We began with an antibody Fv modelled against a MarR family DNA-binding transcriptional regulator from Pseudomonadaceae.

The target: MEAFFFGYQAFTAKADEMLARRGLSRVHQRILFFIARHPGLSVSELLGYLGVSKQALSIPLRQLMEMHLTQSVTAEDDKRKRLLGLTAEGAKLERALRREQVKLLQRAFDESGKHAVDGWLAVNKALSGTGHAAE

The starting design: VH: EVKLVESGGGLVKPGGSLKLSCTASGITLELYDISWVRQIPEKRLEWVASIDTFDEIDYPDSVKGRFTISRDNVRNILYLQMSSLRSEDTALYYCARGSSFSYWGQGTLVTVSS VL: DIVMTQAAFSNPVTLGTSASISCRSTKSLLDDDDYEYLYWYLQKPGQSPQLLIYQASKRFSGVPDRFSSSGSGTDFTLRISRVEAEDVGVYYCAQDYDIEVTFGGGTKLEIK

Computed backbone of the complex, before any changes:
């Protein structure tokens, strides 16, 4: 139990500091992440990935737009449809946050060896039921 | 035991093409950022391509548009497709694992000469 | 492009004494979150490079504690206390402040 808890704290610590310096939180990171992975994502699709209400999304998404980290464009085929994307600055931030978490993880993999990493993946797949570890 | 084994190097004329492979054992490539780094004989190291765990790819301007990095996660192989080769591409090409280049293969030599 | 500069040779040292190798970048490698994007590598004769130091000061797993790194921003120094014969080779600094990676030209450690 303690190993799982402290491992997660270590995994998130640097990204949380980077976010806090900018007045942002993990919900903002999750928004940036899903828009980065799915360019042209609709707000409805983003809600599906995040698993939150439209009300819970609206303030964080507006904050990101006001900071010029996200943008929306009108769909070519439907002028009522808004498609989400990252700005150059939003893409830079999303990648910087993810890069720090990935760097920590890859160093832990180096120190632990393949057998331990395979076991860690198997345990996380069992916990999640789907195997989401390698997003 | 981690092993990264590069292959596919050789002699090629300017303007030609060559495909390098890096076969990995003792690690699962899809869990790592993986890069190609080249070394001009007796001289400097130069990063030439990276692919991250989300399949985002980066190149320096010196090779952009001419080189393509890819990987086969099932076979655990990293590739570098090189085209429009120039004499300045002559180097020993390493694959290197991780964002910190924590392990390097032994390299495969590419010679571009008329 | 961030240019990393190293002298081609260190001052020759006697086995068992300390050596210092300098690296300078054209841009500060310290980000707004106090993270430093500097690495040190050793390439022994006839071998591939090996990672020694990451984040400017942290030793990679298996690297002896006689290796240490100091400096910040644009100026960095790798120090090797109690130099051993196995430490002979070329030392490279590198940076990945943004996505692009650049290396110094390498500094050859020489033994008297």
């Amino acid at each position: 139990m303690e190993a799982f808890f402290f491992g997660y704290q270590a995994f998130t610590a640097k990204a949380d500091e980077m976010l806090a310096r900018r007045g942002l939180s993990r919900v903002h990171q999750r928004i940036l992440f899903f828009i980065a992975r799915h360019p042209g994502l609709s707000v409805s699709e983003l809600l599906g990935y995040l698993g939150v209400s439209k009300q819970a999304l609206s303030i964080p998404l507006r904050q990101l737009m006001e900071m010029h980290l996200t943008q929306s464009v009108t769909a070519e085929d439907d002028k009522r449809k808004r498609l989400l994307g990252l700005t150059a600055e939003g893409a830079k931030l999303e990648r910087a946050l993810r890069r720090e978490q990935v760097k920590l993880l890859q160093r832990a993999f180096d120190e632990s060896g393949k057998h331990a990493v395979d076991g860690w993946l198997a345990v996380n797949k069992a916990l999640s039921g789907t195997g989401h570890a390698a997003e | 035991e981690v092993k990264l084994v590069e292959s596919g190097g050789g002699l090629v004329k300017p303007g030609g093409s060559l495909k390098l492979s890096c076969t990995a054992s003792g690690i699962t490539l899809e869990l790592y950022d993986i890069s190609w780094v080249r070394q001009i004989p007796e001289k400097r190291l130069e990063w030439v391509a990276s692919i991250d765990t989300f399949d985002e790819i980066d190149y320096p301007d010196s090779v952009k548009g001419r080189f393509t990095i890819s990987r086969d996660n099932v076979r655990n192989i990293l590739y570098l497709q090189m085209s429009s080769l120039r004499s300045e591409d002559t180097a020993l090409y390493y694959c290197a694992r991780g964002s910190s280049f924590s392990y390097w293969g032994q390299g495969t030599l590419v010679t571009v000469s008329s | 492009d961030i240019v990393m500069t190293q002298a081609a040779f260190s001052n020759p040292v006697t086995l068992g004494t300390s050596a210092s190798i300098s690296c300078r970048s054209t841009k500060s490698l310290l980000d707004d979150d106090d993270y430093e994007y500097l690495y040190w590598y050793l390439q022994k004769p006839g071998q591939s490079p090996q990672l020694l130091i990451y984040q400017a000061s942290k030793r990679f797993s298996g690297v002896p504690d006689r290796f240490s790194s100091s400096g910040s921003g644009t100026d960095f120094t790798l120090r090797i206390s109690r130099v051993e014969a196995e430490d002979v080779g070329v030392y490279y600094c590198a940076q990945d402040y943004d996505i692009e990676v650049t290396f110094g030209g390498g500094t050859k450690l020489e033994i008297k």

All the structures and binding outcomes here were computational estimates, and none was measured. Numbering runs sequentially along each chain; I will call antibody residues heavy or light, and the rest belong to the target.

The Fv sat across helices rich in arginine and lysine. Acidic loop residues met target Arg21, Arg95, Arg98, Arg99 and Lys103, while heavy Arg97 paired with target Asp110. Heavy Leu31 rested on a hydrophobic patch formed by target Phe109 and Leu121. Each variant was made from, and compared with, the best design so far, which I will call the parent sequence.

## Heavy D33L

With heavy D33L, in CDR-H1, predicted affinity was far lower. The aspartate had lain against target Gln106 and hydrogen-bonded to it. A leucine side chain cannot make that bond, a plausible cause, although the variant could not be placed reliably enough to read its contacts.

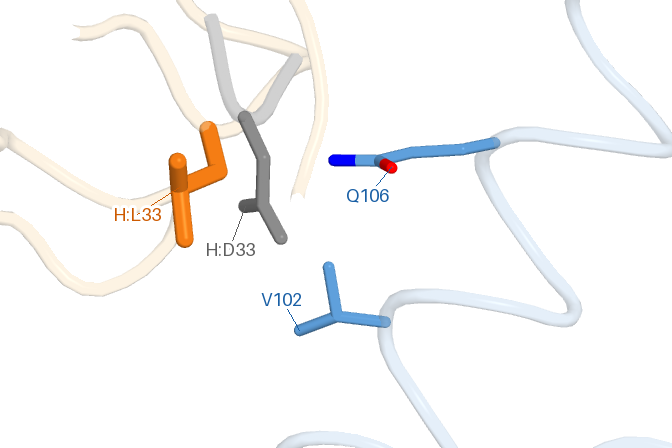
Heavy D33L near target Val102 and Gln106, with the old side chain in gray, the new in orange and target residues in blue. Each close-up shows one of several predicted models, with close polar atoms joined by dashes; some don't hold up in repeat predictions, and the text doesn't count them.

## Light Y39E

Light Y39E, in CDR-L1, left predicted affinity about the same. The tyrosine's hydrogen bond to target Lys103 disappeared, as did a backbone hydrogen bond between light Asp32 and target Arg21. Glutamate found no lasting partner, so a nearby opposite charge did not guarantee a salt bridge.

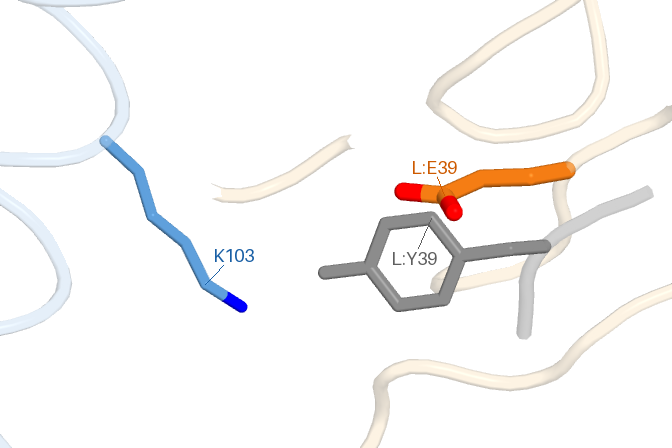
Light Y39E beside target Lys103.

## Light Y35N

The modelled interface improved with light Y35N, also in CDR-L1. Tyrosine had leaned on target Lys14 and Glu100; asparagine still touched Glu100 and now hydrogen-bonded to Lys14, which may explain the gain. Elsewhere, heavy Glu56 no longer sat close to the like-charged target Glu94. This variant became the parent sequence.

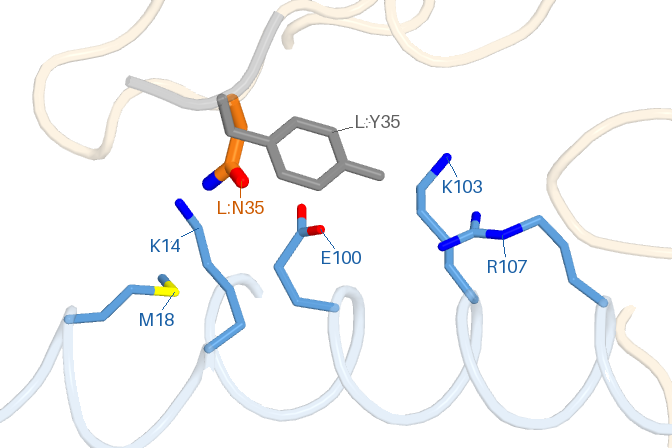
Light Y35N among target Lys14, Met18, Glu100, Lys103 and Arg107.

## Light N35V

At the same position, light N35V was predicted to bind worse. Valine preserved the contact with target Glu100 but lost the hydrogen bond to Lys14, suggesting that asparagine's polar amide mattered beyond its small size.

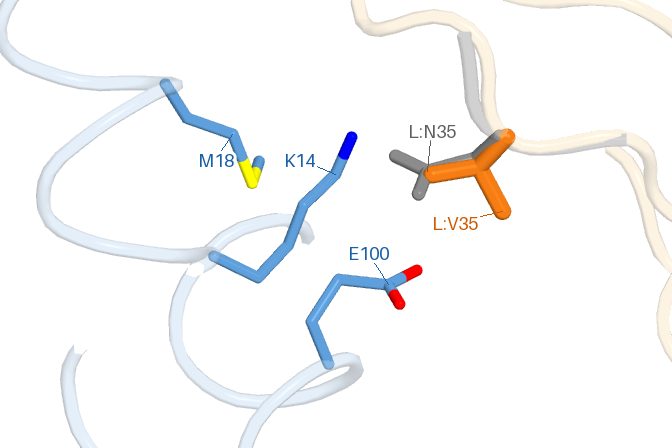
Light N35V with target Lys14, Met18 and Glu100.

## Light L38M

The CDR-L1 replacement light L38M made little difference to predicted binding. Neither leucine nor methionine stayed in contact with the target, and the parent sequence was retained.

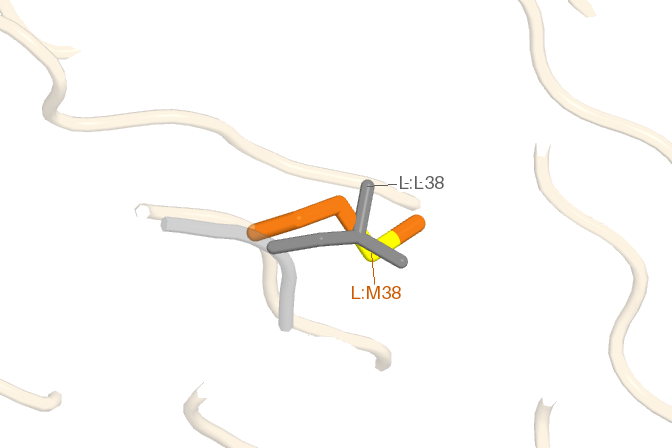
Light L38M, with no target residue near enough to draw.

## Heavy F54Y

In CDR-H2, heavy F54Y left predicted affinity essentially level. Phenylalanine had nestled against target Phe33, Arg37 and Arg98, with a backbone hydrogen bond to Arg37. Tyrosine kept Phe33 and Arg98 but let go of Arg37, while heavy Asp33 gained a backbone hydrogen bond to target Gln106. Phenylalanine stayed.

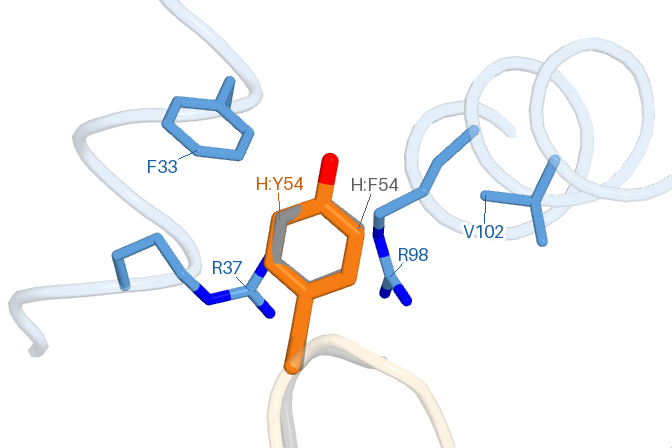
Heavy F54Y near target Phe33, Arg37, Arg98 and Val102.

## Light N35Q

Back in CDR-L1, light N35Q made the modelled interface deteriorate. Glutamine touched target Lys14 and Glu100, but its hydrogen bond went to Glu100 in place of Lys14. The extra methylene probably put the amide in a less useful spot.

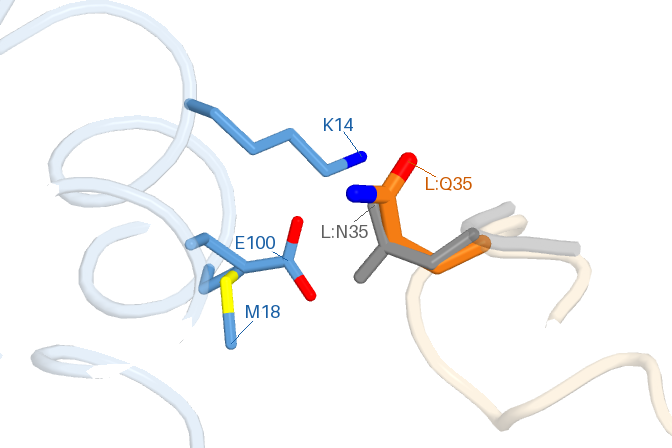
Light N35Q alongside target Lys14, Met18 and Glu100.

## Heavy L31V

For heavy L31V, in CDR-H1, predicted affinity was higher. Valine kept leucine's contacts with target Phe109 and Leu121, added Val117, and gained a backbone hydrogen bond to Gln106. New hydrogen bonds also joined heavy Thr28 to target Asp118, and heavy Tyr32 to the side chain and backbone of target Asp110. Perhaps the shorter hydrophobic side chain let the whole loop settle closer. This replacement joined light Y35N in the parent sequence.

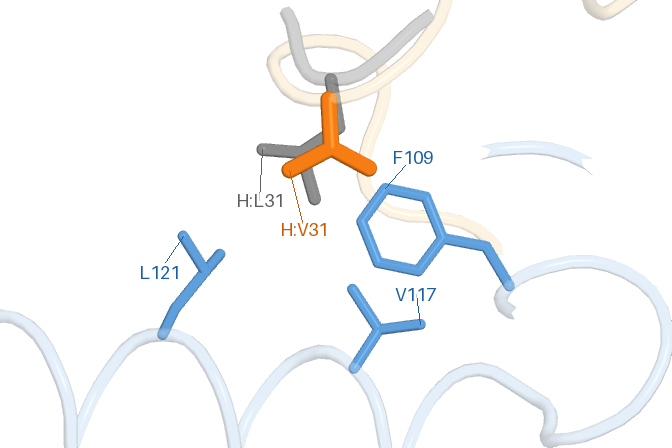
Heavy L31V beside target Phe109, Val117 and Leu121.

## Heavy F54Y with heavy Val31

On this parent sequence, heavy F54Y was predicted to bind about equally well. Tyrosine held the contacts with target Phe33, Arg37 and Arg98, though not the backbone hydrogen bond to Arg37. Its hydroxyl brought no evident advantage, and it was not kept.

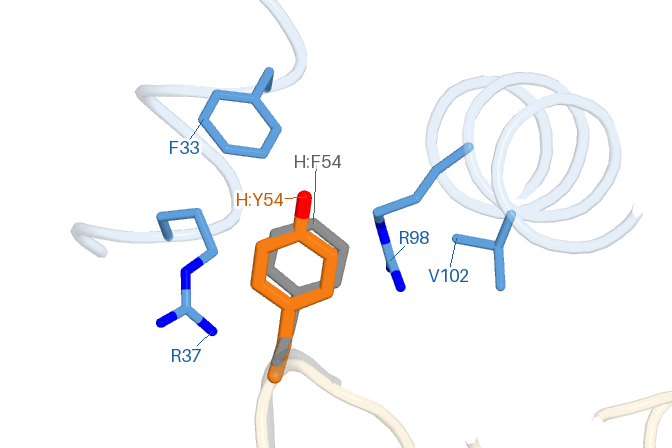
Heavy F54Y with target Phe33, Arg37, Arg98 and Val102.

## Heavy D33W

With heavy D33W, the modelled interface deteriorated sharply. Tryptophan lay against target Arg99, giving up aspartate's hold on Gln106. Heavy Val31 also lost its bond to target Gln106, heavy Tyr32 its bond to the backbone of target Asp110, and light Phe60 its contact with that aspartate. Together with the leucine result, this suggested a need for a small, polar side chain.

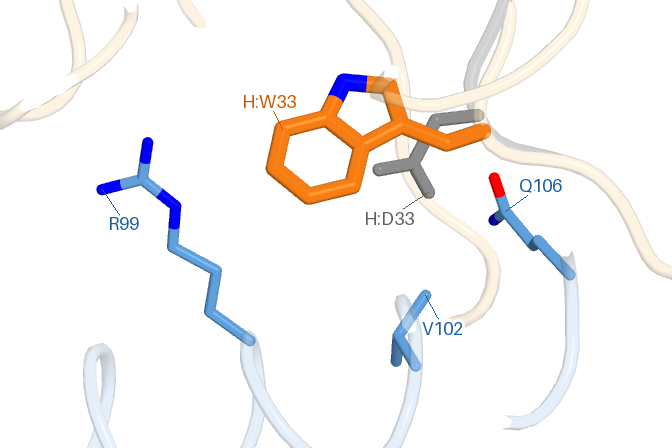
Heavy D33W near target Arg99, Val102 and Gln106.

## Light D33E

Light D33E, in CDR-L1, gave lower predicted affinity. Aspartate had formed salt bridges with target Arg21 and Arg22; glutamate stayed by Lys14 and Met18 but bridged only Arg21. Target Arg99 meanwhile lost contact with light Tyr37 and gained a backbone hydrogen bond with light Asp98. Since the charge was unchanged, the carboxylate's placement probably mattered.

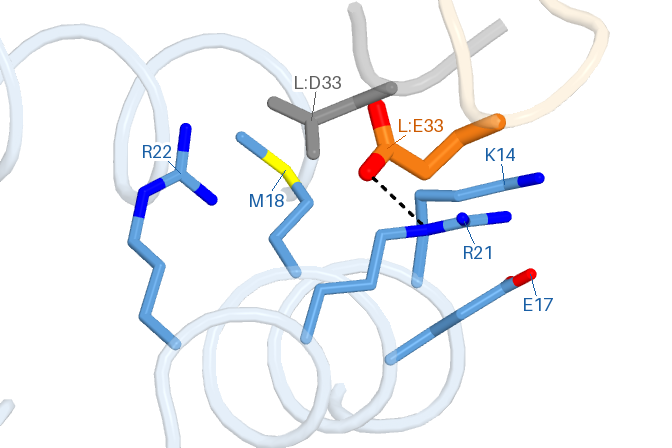
Light D33E among target Lys14, Glu17, Met18, Arg21 and Arg22.

## Heavy F54I

After heavy F54I, predicted affinity hardly moved. Isoleucine lost target Phe33 but still touched Arg37 and Arg98 and retained the backbone hydrogen bond to Arg37. An aromatic ring thus seemed dispensable, though the parent sequence kept it.

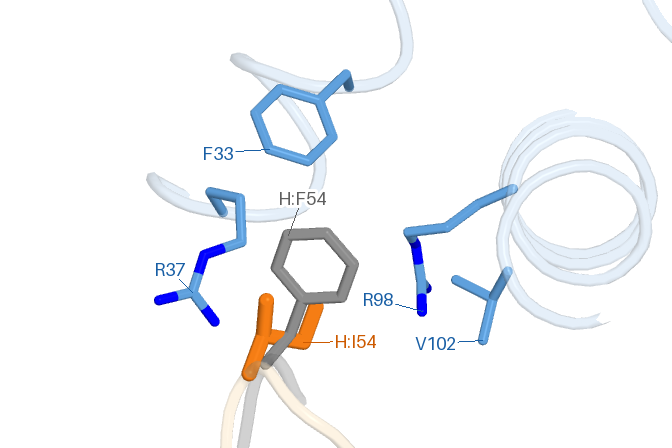
Heavy F54I beside target Phe33, Arg37, Arg98 and Val102.

## Light D98Q

In CDR-L3, light D98Q was predicted to bind much as before. Aspartate had only grazed target Arg99, so its charge probably contributed little. Glutamine made a backbone hydrogen bond to that arginine without clear benefit and was not carried forward.

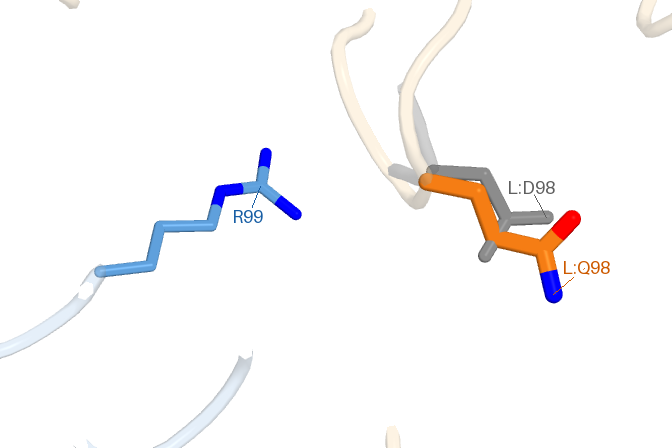
Light D98Q next to target Arg99.

## Heavy S100E

Heavy S100E, in CDR-H3, was predicted to bind better. Serine had lacked a consistent partner, whereas glutamate ran along target Lys103 and formed a salt bridge with Arg107. Added reach and negative charge apparently suited this basic patch, and the replacement entered the parent sequence.

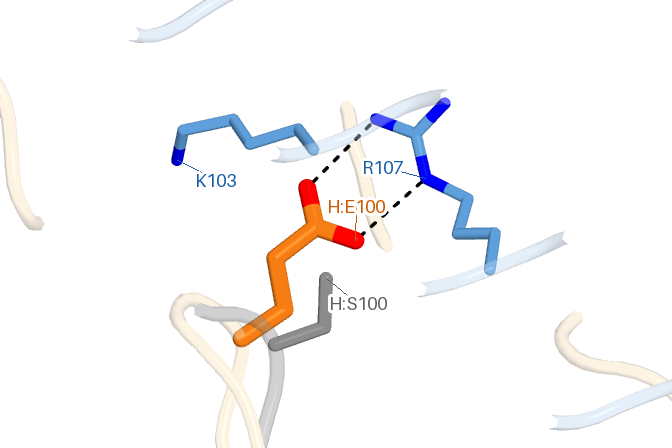
Heavy S100E with target Lys103 and Arg107.

## Heavy F54Y with heavy Glu100

In this background, heavy F54Y again left predicted affinity about unchanged. Both rings touched target Phe33, Arg37 and Arg98, and only phenylalanine reached Glu135. The parent sequence stood.

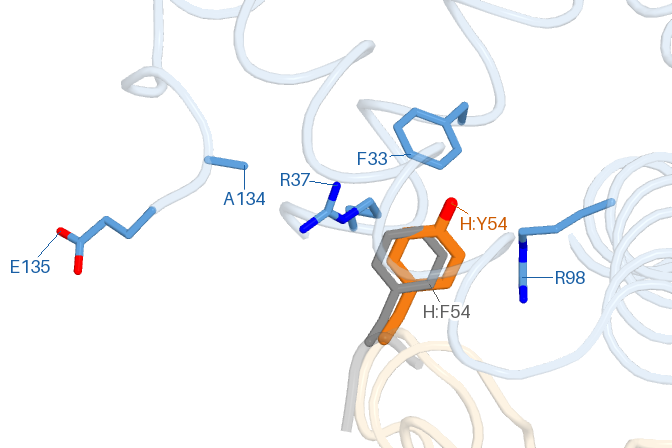
Heavy F54Y among target Phe33, Arg37, Arg98, Ala134 and Glu135.

## Light Y37W

With light Y37W, in CDR-L1, predicted affinity was lower. Tyrosine had touched target Arg99 and hydrogen-bonded to Glu100; tryptophan spread across Arg99, Glu100 and Lys103 without that bond. Heavy Ser99 gained hydrogen bonds to target Lys103, light Asn35 traded packing for a hydrogen bond with target Glu100, and light Phe60 left target Asp110. The gains apparently failed to offset the missing hydroxyl or the added bulk.

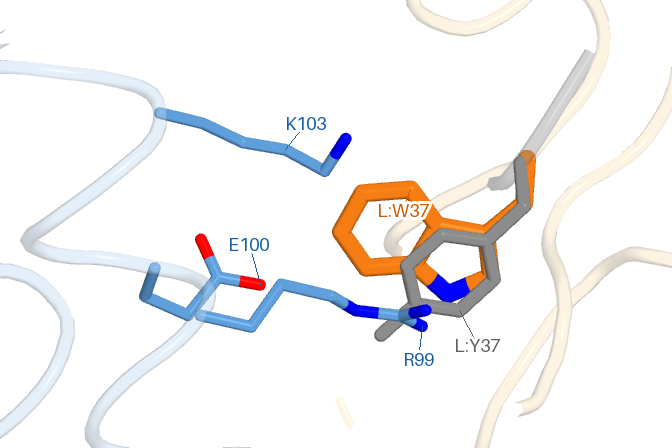
Light Y37W near target Arg99, Glu100 and Lys103.

## The resulting design

The best design carried light Y35N, heavy L31V and heavy S100E. It had a confidently modelled interface and was predicted to bind far better than the start.

Its sequence: VH: EVKLVESGGGLVKPGGSLKLSCTASGITLEVYDISWVRQIPEKRLEWVASIDTFDEIDYPDSVKGRFTISRDNVRNILYLQMSSLRSEDTALYYCARGSEFSYWGQGTLVTVSS VL: DIVMTQAAFSNPVTLGTSASISCRSTKSLLDDDDNEYLYWYLQKPGQSPQLLIYQASKRFSGVPDRFSSSGSGTDFTLRISRVEAEDVGVYYCAQDYDIEVTFGGGTKLEIK

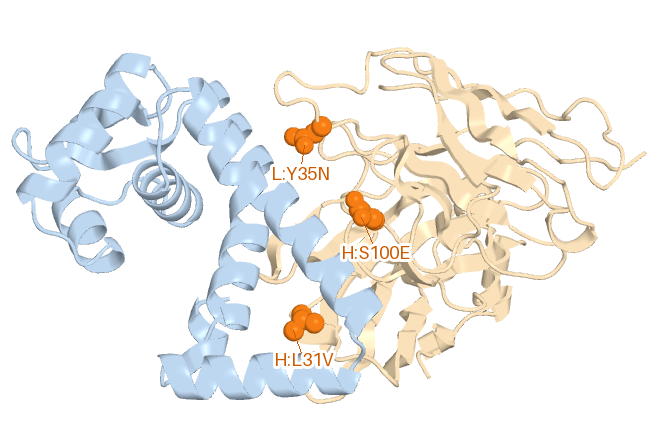
The whole final complex, with the target pale blue, the binder pale orange and side chains that differ from the start as orange spheres.

So what did this target want? The predictions favored acids of suitable length facing its basic helices: heavy Glu100 at target Arg107, and light Asp33 at target Arg21 and Arg22. They favored compact, hydrophobic heavy Val31 on target Phe109, Val117 and Leu121, and hydrogen bonds from heavy Asp33 to target Gln106 and from light Tyr37 to target Glu100. A short amide did best at light position 35, although its bond to target Lys14 was absent from the final model. Salt bridges from heavy Asp52, heavy Arg97 and light Asp96 were present at both start and finish, but those positions were never varied.

Heavy position 54 and light positions 38, 39 and 98 tolerated the replacements tried. What the predictions argued against was lengthening light Asp33, putting valine or glutamine at light position 35, enlarging light Tyr37 and, above all, replacing heavy Asp33 with a bulky hydrophobic side chain.